Designing a three-helix minibinder against a bacterial ribonuclease P protein

The target is the protein component of ribonuclease P from a Deltaproteobacteria bacterium; this small basic protein partners with a catalytic RNA that trims the leader from precursor tRNA. The structures and outcomes described here are all computed, not measured, so experiments may tell a different story.

The target's sequence is: MPVAVRPRQGLPASCRLRNSREYAQAWRQGQRCNTANFIVIALTGSATGARLGITVSRKVGNAVCRNRLKRWIREFFRVHRVAINSGVDLSIVARPGAAGLVHGQLEQELHEALRRLKVYGDA

The site combines two kinds of surface. One is rich in positive charge, with R16, R18, R21, R28, R58, K70, R74 and R95. The other is more apolar, with W27, I39 and V93 at its heart and Y23, A24 and T55 nearby. S20 and N19 add small polar groups.

The binder is a minibinder of 85 residues with three helices. The starting sequence, which serves as the first incumbent, is: SRRAEYFARADALLEEIDELAEAEDANLEELRSIYRRAMRLIDEYEAEFPERPDEAEDDDDPDIIFAQKVNMLFYEIYELKDRLQ

Backbone model:
Amino acid sequence: MPVAVRPRQGLPASCRLRNSREYAQAWRQGQRCNTANFIVIALTGSATGARLGITVSRKVGNAVCRNRLKRWIREFFRVHRVAINSGVDLSIVARPGAAGLVHGQLEQELHEALRRLKVYGDA
Amino acid sequence: SRRAEYFARADALLEEIDELAEAEDANLEELRSIYRRAMRLIDEYEAEFPERPDEAEDDDDPDIIFAQKVNMLFYEIYELKDRLQ
């Protein structure tokens, strides 16, 4: 049995945006939701399940802070991936203000962004 | 290497954005020039390094590194565009 529903694993490579064209297409054609501390972009049309690209602004804190934000965003995606519509590519950019977030604030902000983008699957 | 040349070009565009963002007379045409060059860079990179077969990838994969630089470019372009409008 695989590790249950990705509880403590990092993201497999197949769950990541892989090339520059995918990122560029998200910016050009995706639906964007700007929050106080994130830009969240959703683009449908991929043939696979939901995928994630993470970028943390160069102006966010130090390397420890940036790696912590990346870890929290990956964990958020791992937990919520099953609820996200199949074939959605998400690009999440942490803006400089994200350095001040605690985990619960990040979770709430990203969850609300995904809800506004209407990327949660519903039967 | 060939990829390192693309990395350097992406980094140079990021430096141009940083300089433009600090300039008192920054304007949208300069930013559009950077945007067009970023798009050309992507087109050239993708033409030279087509998508590889599905393999396990990590943060050290050069295609991932380039894609991250590209996403940073677009983030910075759009942030500055919003400020200038």
């Amino acid at each position: 049995m695989p590790v249950a529903v990705r509880p403590r694993q990092g993201l497999p490579a197949s769950c990541r945006l892989r090339n520059s064209r995918e990122y560029a297409q998200a910016w050009r054609q995706g639906q964007r939701c700007n929050t106080a501390n994130f830009i969240v972009i959703a683009l449908t049309g991929s043939a696979t399940g939901a995928r994630l690209g993470i970028t943390v602004s160069r102006k966010v804190g130090n390397a420890v802070c940036r790696n912590r934000l990346k870890r929290w965003i990956r964990e958020f995606f791992r937990v919520h991936r099953v609820a996200i519509n199949s074939g959605v590519d998400l690009s999440i950019v942490a803006r400089p203000g994200a350095a001040g977030l605690v985990h619960g604030q990040l979770e709430q902000e990203l969850h609300e962004a995904l809800r506004r983008l209407k990327v949660y699957g519903d039967a | 290497s060939r990829r390192a040349e693309y990395f350097a070009r992406a980094d140079a565009l990021l430096e141009e954005i940083d300089e433009l963002a600090e300039a008192e007379d920054a304007n949208l045409e300069e930013l559009r020039s950077i945007y067009r060059r970023a798009m050309r860079l992507i087109d050239e990179y993708e033409a030279e390094f087509p998508e590889r077969p599905d393999e396990a990838e990590d943060d050290d994969d050069p295609d991932i590194i380039f894609a991250q630089k590209v996403n940073m470019l677009f983030y910075e372009i759009y942030e500055l565009k919003d400020r200038l409008q």

In its modelled complex, acidic residues on all three helices and the loop before helix 3 face the target's arginines, while helix 3 lays F74, Y75 and Y78 against W27 and its neighbors.

The first round combines I64L and F66R, both on helix 3. In the incumbent, I64 packs against the target's R18 and F66 against its S20. If we introduce I64L/F66R, what we should see, according to the model, is much looser binding. The incumbent stays. No reliable placement of the variant on the target emerges, so its new contacts cannot be read. A likely problem is the new arginine, which brings positive charge to an already positive surface, though the pair does not separate the two substitutions.

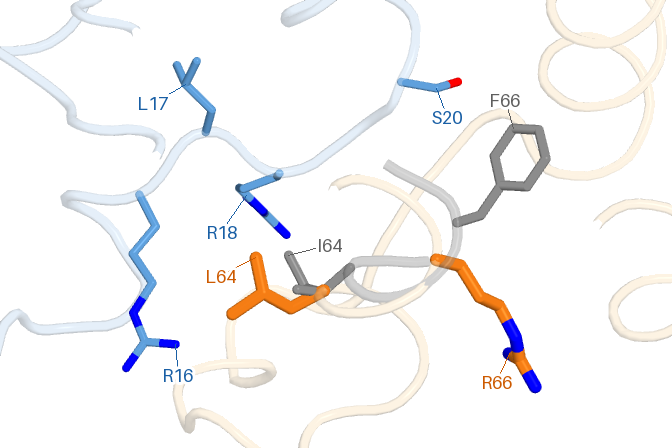
I64L and F66R, with the old side chains in gray, the new ones in orange and target residues R16, L17, R18 and S20 in blue, the variant being laid onto the earlier design's pose. Only one of the repeated predictions is pictured each time, with dashes for its possible hydrogen bonds; the text follows the consensus of the predictions, so the two can differ.

The next round joins I42L on helix 2 to I64V on helix 3. I42 packs on the target's S20, and I64 on its R18. The I42L/I64V variant is scored against the incumbent, and its predicted binding is judged worse. The starting design remains the incumbent. L42 now touches both S20 and R21, but V64 keeps no steady contact with the target. Elsewhere, the binder's E57 gains a salt bridge with R16, and Y75 loses its packing on S57. The smaller valine may simply reach less of the surface, although the round tests both changes at once.

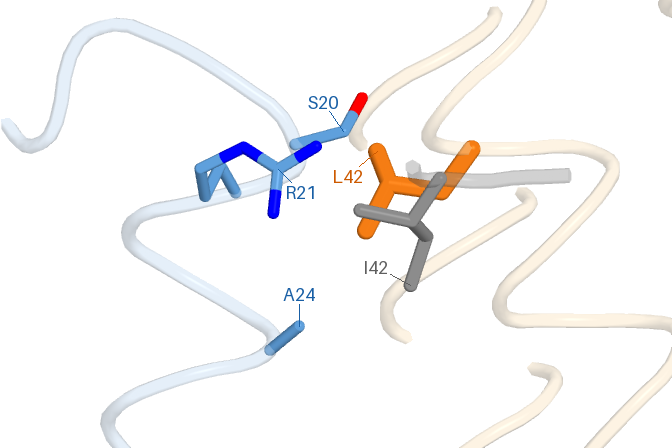
I42L beside target residues S20, R21 and A24.

Now three substitutions come together: L14E on helix 1, E46Q on helix 2 and F74V on helix 3. L14 packs on R58 of the target. E46 hydrogen-bonds to S20 and to the backbone of R21, and also packs on R21. F74 packs on A24 and W27. In comparison to the incumbent, the binder carrying L14E/E46Q/F74V shows a predicted loss of affinity for the target, and it is set aside. E14 does form a salt bridge with R58, but Q46 only packs, on N19 and R21, and V74 touches W27 alone. F66 and V70 also lose S20. The smaller valine plausibly covers less apolar surface, but no single change can be blamed.

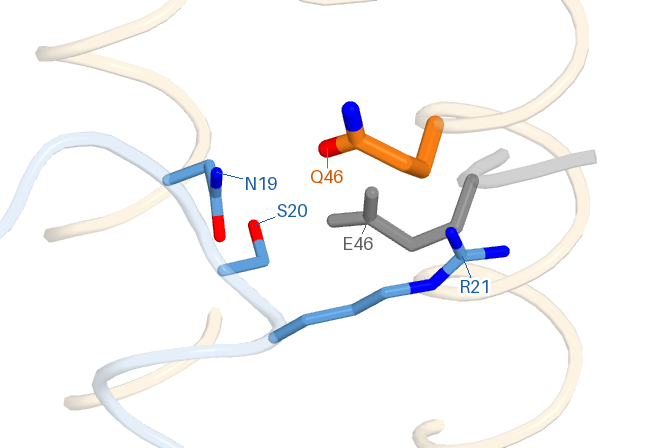
E46Q beside target residues N19, S20 and R21.

Q68E is tried alone, on helix 3. The incumbent's Q68 hydrogen-bonds to Y23, to T55 and to the backbone of I54, all on the target. Relative to the incumbent, Q68E is predicted to make the interaction with the target neither stronger nor weaker, and the incumbent keeps its glutamine. E68 gives up those hydrogen bonds and forms a salt bridge with K70, while the neighboring A67 loses its packing on S20. One reading is that the new charge pairing roughly offsets the lost polar contacts.

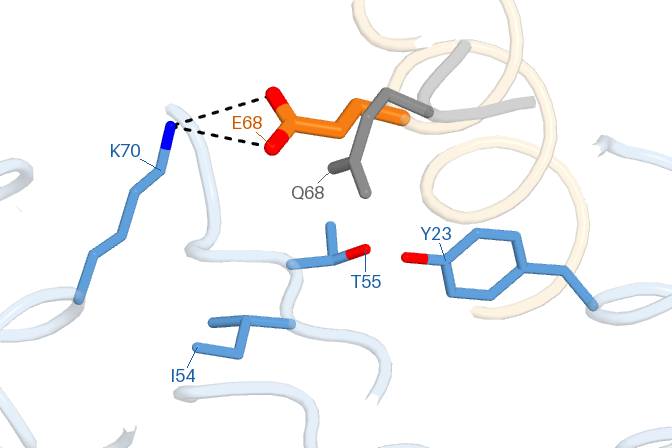
Q68E beside target residues Y23, I54, T55 and K70.

The following round brings M39E on helix 2, E51D in the loop after it, and I64L on helix 3. M39 packs on the target's R28, E51 makes only marginal contact with R18 and N19, and I64 packs on R18. We try M39E/E51D/I64L, and binding to the target rises, per the model. All three substitutions are carried forward in a new incumbent. E39 forms a salt bridge with R28, D51 forms one with R21 and hydrogen-bonds to N19, and L64 grazes R16 and L17. Y78 also gains contacts with N34 and I39. Added acid-arginine pairing probably helps, though the three effects are not separated.

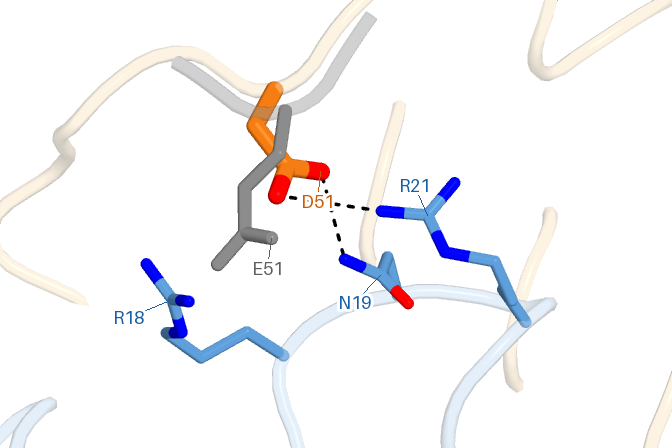
E51D beside target residues R18, N19 and R21.

Helix 1 is the subject of the next pair, L14A and D18Y. Both old residues meet the target's R58, L14 by packing and D18 through a salt bridge. If we introduce L14A/D18Y, what the model leads us to expect is looser binding. The incumbent is unchanged. Neither A14 nor Y18 holds a steady contact with the target, and M72 on helix 3 loses R58 as well. Some contacts appear elsewhere, including salt bridges from D43 to R21 and from D59 to R74. The likely cost is at R58, where a small side chain and a neutral one replace a larger apolar group and an acid.

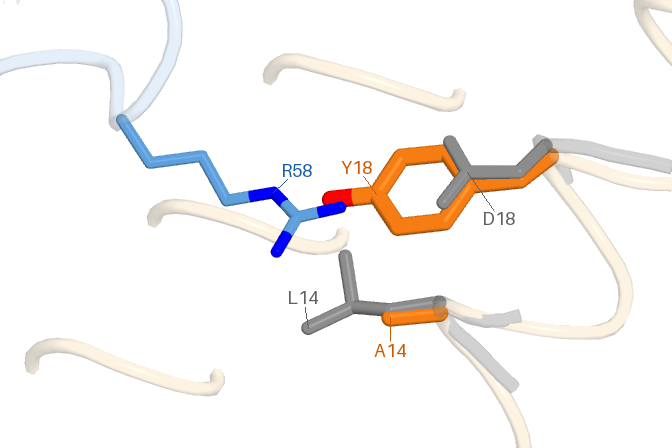
L14A and D18Y beside target residue R58.

F74L returns to helix 3, at a position that packs on the target's A24 and W27. The F74L variant is scored against the incumbent, and its binding is judged better, as a prediction. L74 joins the incumbent. The new leucine packs on the same two residues. I42 gains packing on S20, while E46 loses a salt bridge with R21 and Y78 loses its contacts with N34. These contacts do not explain the gain; they show only that leucine can still cover this apolar spot.

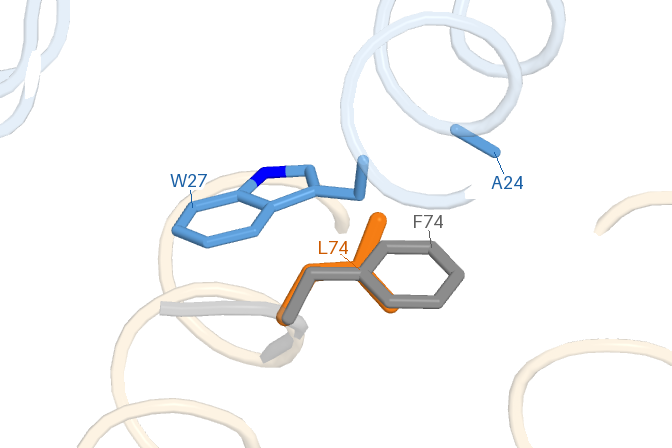
F74L beside target residues A24 and W27.

One turn of attention along the same helix gives Y75R. Y75 packs on W27, I39, S57 and V93, the apolar center of the target site. In comparison to the incumbent, the binder carrying Y75R shows a large predicted loss of affinity for the target, and Y75 is retained. R75 keeps W27 and I39 but not S57 or V93. The whole pose shifts, and the salt bridges from D18 to R58 and from D54 to R18 disappear. A positive side chain probably suits neither this apolar patch nor the arginines around it.

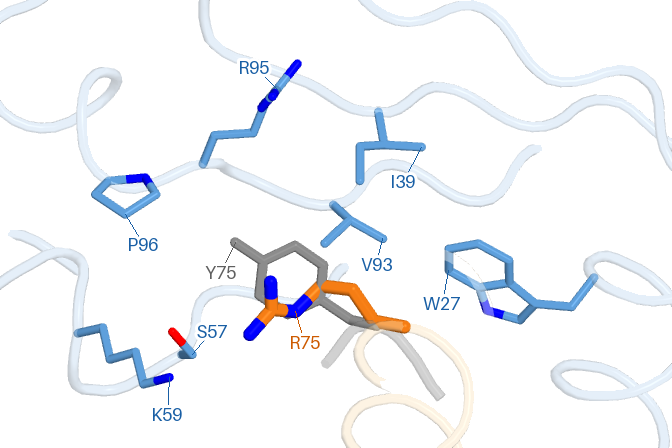
Y75R beside target residues W27, I39, S57, K59, V93, R95 and P96.

Three substitutions follow: E46H on helix 2, with Q68I and D82Q on helix 3. E46 packs on N19 and R21 and hydrogen-bonds to S20, including its backbone. Q68 hydrogen-bonds to Y23, T55 and the backbone of I54, and D82 lightly touches N34. Relative to the incumbent, E46H/Q68I/D82Q is predicted to leave the interaction with the target about as strong, so none of the three is adopted. H46 hydrogen-bonds to R21 and packs on it, I68 packs on Y23, and Q82 has no steady contact. E76 gains a salt bridge with K59. Gains and losses may balance, but the individual effects stay hidden.

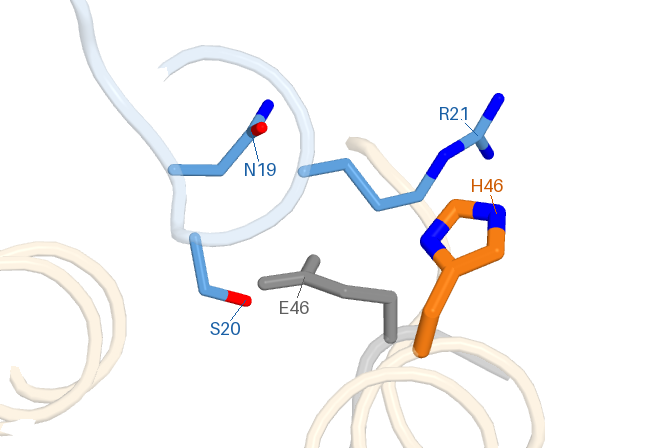
E46H beside target residues N19, S20 and R21.

In the loop before helix 3, P53E replaces a proline that has no steady contact with the target in the incumbent. We try P53E, and binding to the target holds about steady, per the model. The proline stays. E53 makes no steady contact either. Nearby, D51 gains a salt bridge with R18 as D54 loses its own, so one acid appears to take over from another.

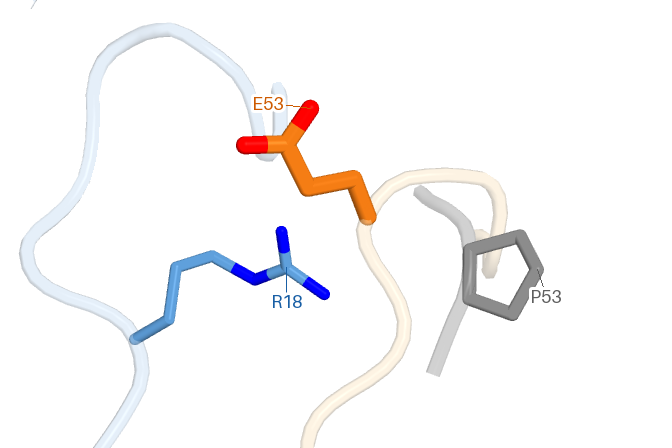
P53E near target residue R18, with the old binder laid onto the new pose.

I65V and Q68E now come as a pair on helix 3. I65 has no steady contact with the target, while Q68 hydrogen-bonds to Y23, T55 and the backbone of I54. If we introduce I65V/Q68E, what we should see is tighter binding, by the model's estimate. Both substitutions enter the incumbent. V65 still touches nothing steadily, and E68 forms a salt bridge with K70. D51 gains a salt bridge with R18, and the backbone of R52 hydrogen-bonds to R18. The charge pairing at K70 may contribute, but Q68E alone was even in the starting design, so the credit cannot be assigned.

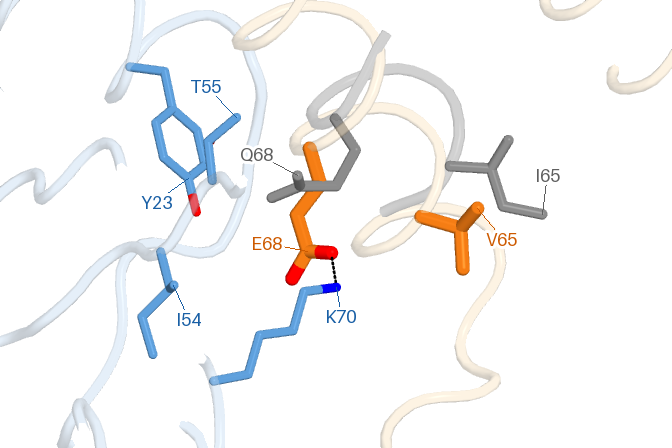
Q68E and I65V beside target residues Y23, I54, T55 and K70.

A67S changes a small helix 3 residue that packs on the target's N19, S20 and Y23. The A67S variant is scored against the incumbent, and its predicted binding is judged worse. A67 remains. S67 hydrogen-bonds to S20 and still packs on Y23, but it loses N19. Around R18, the salt bridge from D51, the backbone hydrogen bond from R52 and the packing of L64 all vanish. The more polar serine seems a poorer fit here, even with its added hydrogen bond.

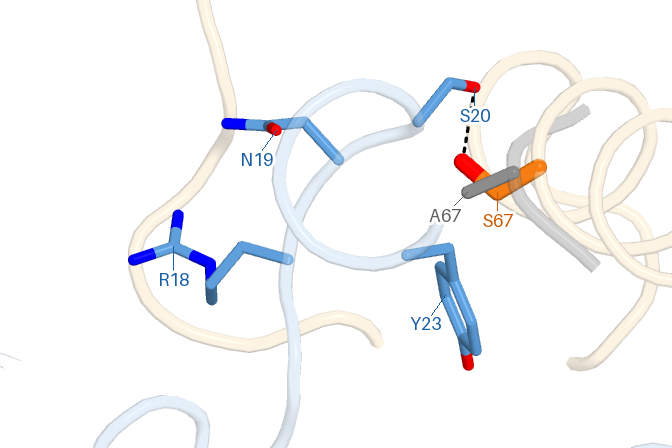
A67S beside target residues R18, N19, S20 and Y23.

L64F enlarges a helix 3 side chain that packs on R16 and R18. In comparison to the incumbent, the binder carrying L64F shows essentially no change in predicted affinity for the target, and leucine is kept. F64 packs on R16 but no longer on R18, and R52 loses its backbone hydrogen bond to R18. The larger ring evidently brings no extra contact, though the position appears to tolerate it.

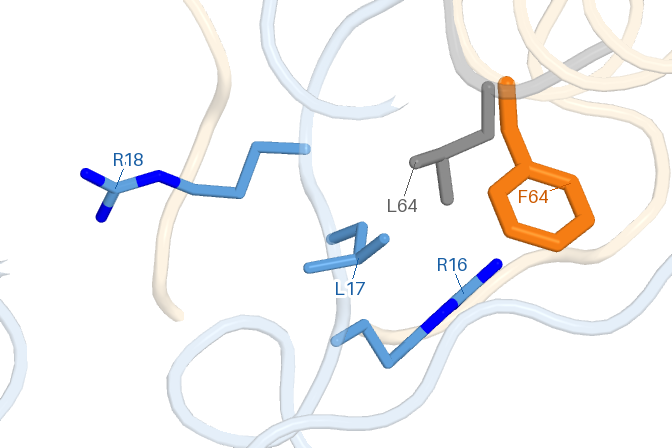
L64F beside target residues R16, L17 and R18.

Y75L places an apolar but non-aromatic side chain at the helix 3 position that packs on W27, I39 and V93. Relative to the incumbent, Y75L is predicted to make the interaction with the target much weaker, and the tyrosine stays. L75 packs on S57 and V93 but loses W27 and I39. D51 also loses its salt bridge with R18, and I42 its packing on R21. Leucine is apolar too, so what is missing is probably the tyrosine's larger aromatic surface.

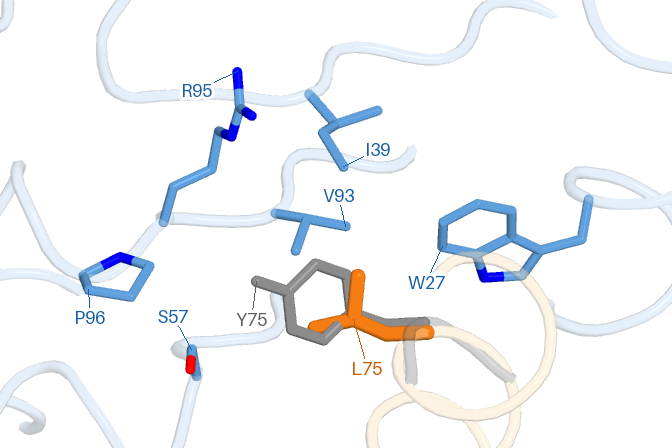
Y75L beside target residues W27, I39, S57, V93, R95 and P96.

D51E in the loop is paired with N71M on helix 3. D51 forms a salt bridge with R18 and a hydrogen bond to N19, with the target's like-charged E22 close by. N71 packs on Y23 and hydrogen-bonds to W27 and T55. We try D51E/N71M, and binding to the target drops, per the model. Neither change is kept. E51 retains R18 but not the N19 hydrogen bond, and E22 is still near. M71 packs on Y23, W27 and T55 without hydrogen-bonding to them. I42 and D43 lose their contacts with S20 and R21. Lost polar contacts may matter more than added packing, but the pair leaves the source open.

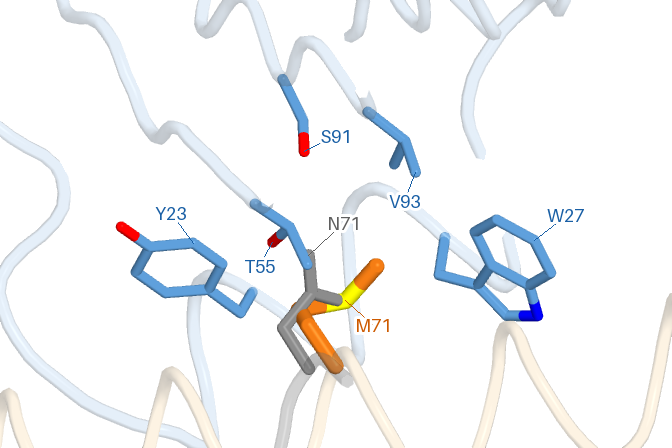
N71M beside target residues Y23, W27, T55, S91 and V93.

D54N removes a charge from the loop, where D54 forms a salt bridge with the target's R18. If we introduce D54N, what we should see is roughly steady binding, the model suggests. The aspartate is kept. N54 only brushes A13 and R18, and D59 loses its salt bridge with R74. Perhaps D51, which still pairs with R18, makes the charge at position 54 less necessary.

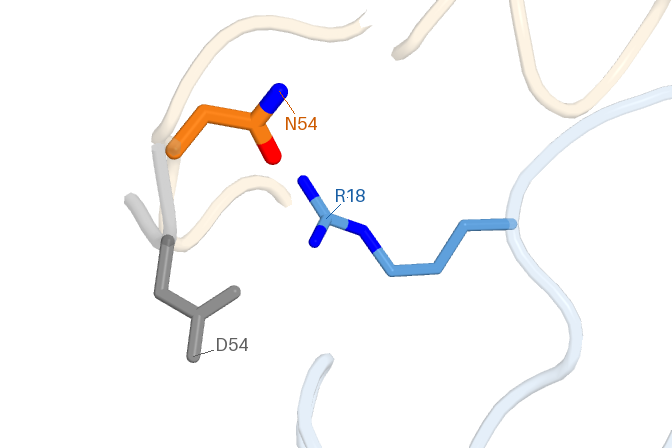
D54N near target residue R18, with the old binder laid onto the new pose.

E46N shortens a helix 2 side chain and removes its charge. E46 packs on N19 and R21 and hydrogen-bonds to S20, including its backbone. The E46N variant is scored against the incumbent, and its binding is judged worse, again as a prediction. E46 stays. N46 keeps a hydrogen bond to S20 and packing on R21 but loses N19 and the bond to the backbone of S20, while D43 loses its salt bridge with R21. The shorter, neutral side chain likely serves this basic corner less well.

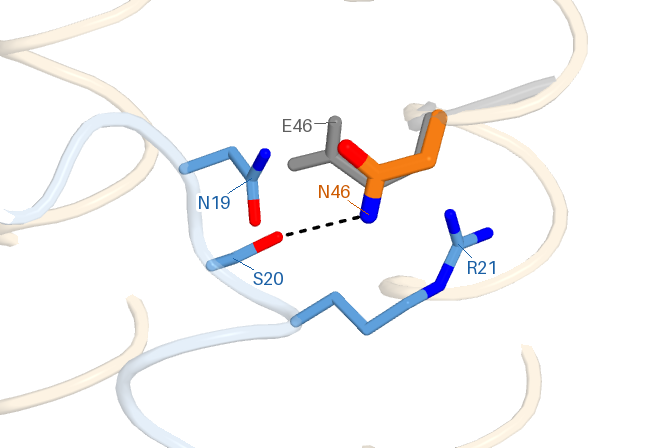
E46N beside target residues N19, S20 and R21.

The overall best is therefore the incumbent that entered with I65V/Q68E. It differs from the start by M39E, E51D, I64L, I65V, Q68E and F74L, and it is predicted to bind far better than the start. Its sequence is: SRRAEYFARADALLEEIDELAEAEDANLEELRSIYRRAERLIDEYEAEFPDRPDEAEDDDDPDLVFAEKVNMLLYEIYELKDRLQ

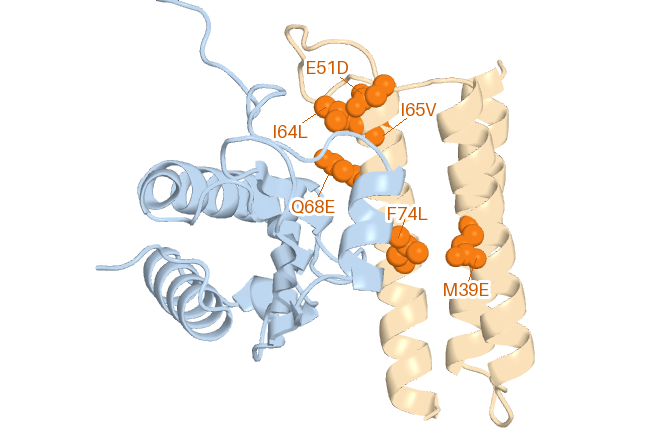
The whole final complex, with the target in pale blue, the binder in pale orange and the side chains that differ from the start as orange spheres.

What this target wants from a binder, as far as the predictions show, is an aromatic anchor surrounded by well-placed acids. Position 75 is the clearest case: tyrosine covers W27, I39 and V93, and both arginine and leucine are predicted to be much worse. Position 74 favors leucine over phenylalanine against A24 and W27; valine appears only in a weaker group. Position 67 favors small, apolar alanine over serine.

The arginines call for negative charge. Glutamate at 39 faces R28 and aspartate at 51 faces R18, though both arrived in a group. Glutamate at 46 is preferred to asparagine, while histidine there came out even, but only in company. Position 68 is more forgiving: glutamate can pair with K70, yet its benefit is unproven alone. Keeping L14 and D18 near R58 also looks prudent, since the groups that changed them fared worse.

Position 64 suits an apolar side chain, with leucine and phenylalanine nearly equal, and positions 53 and 54 tolerate the changes tried. The predictions advise against arginine at 75, and more tentatively at 66, where it was tested only in a pair. They also favor keeping N71, whose polar contacts were lost in a weaker pair. Above all, a new contact is not enough by itself: serine at 67 gains a hydrogen bond and is still predicted to bind less well.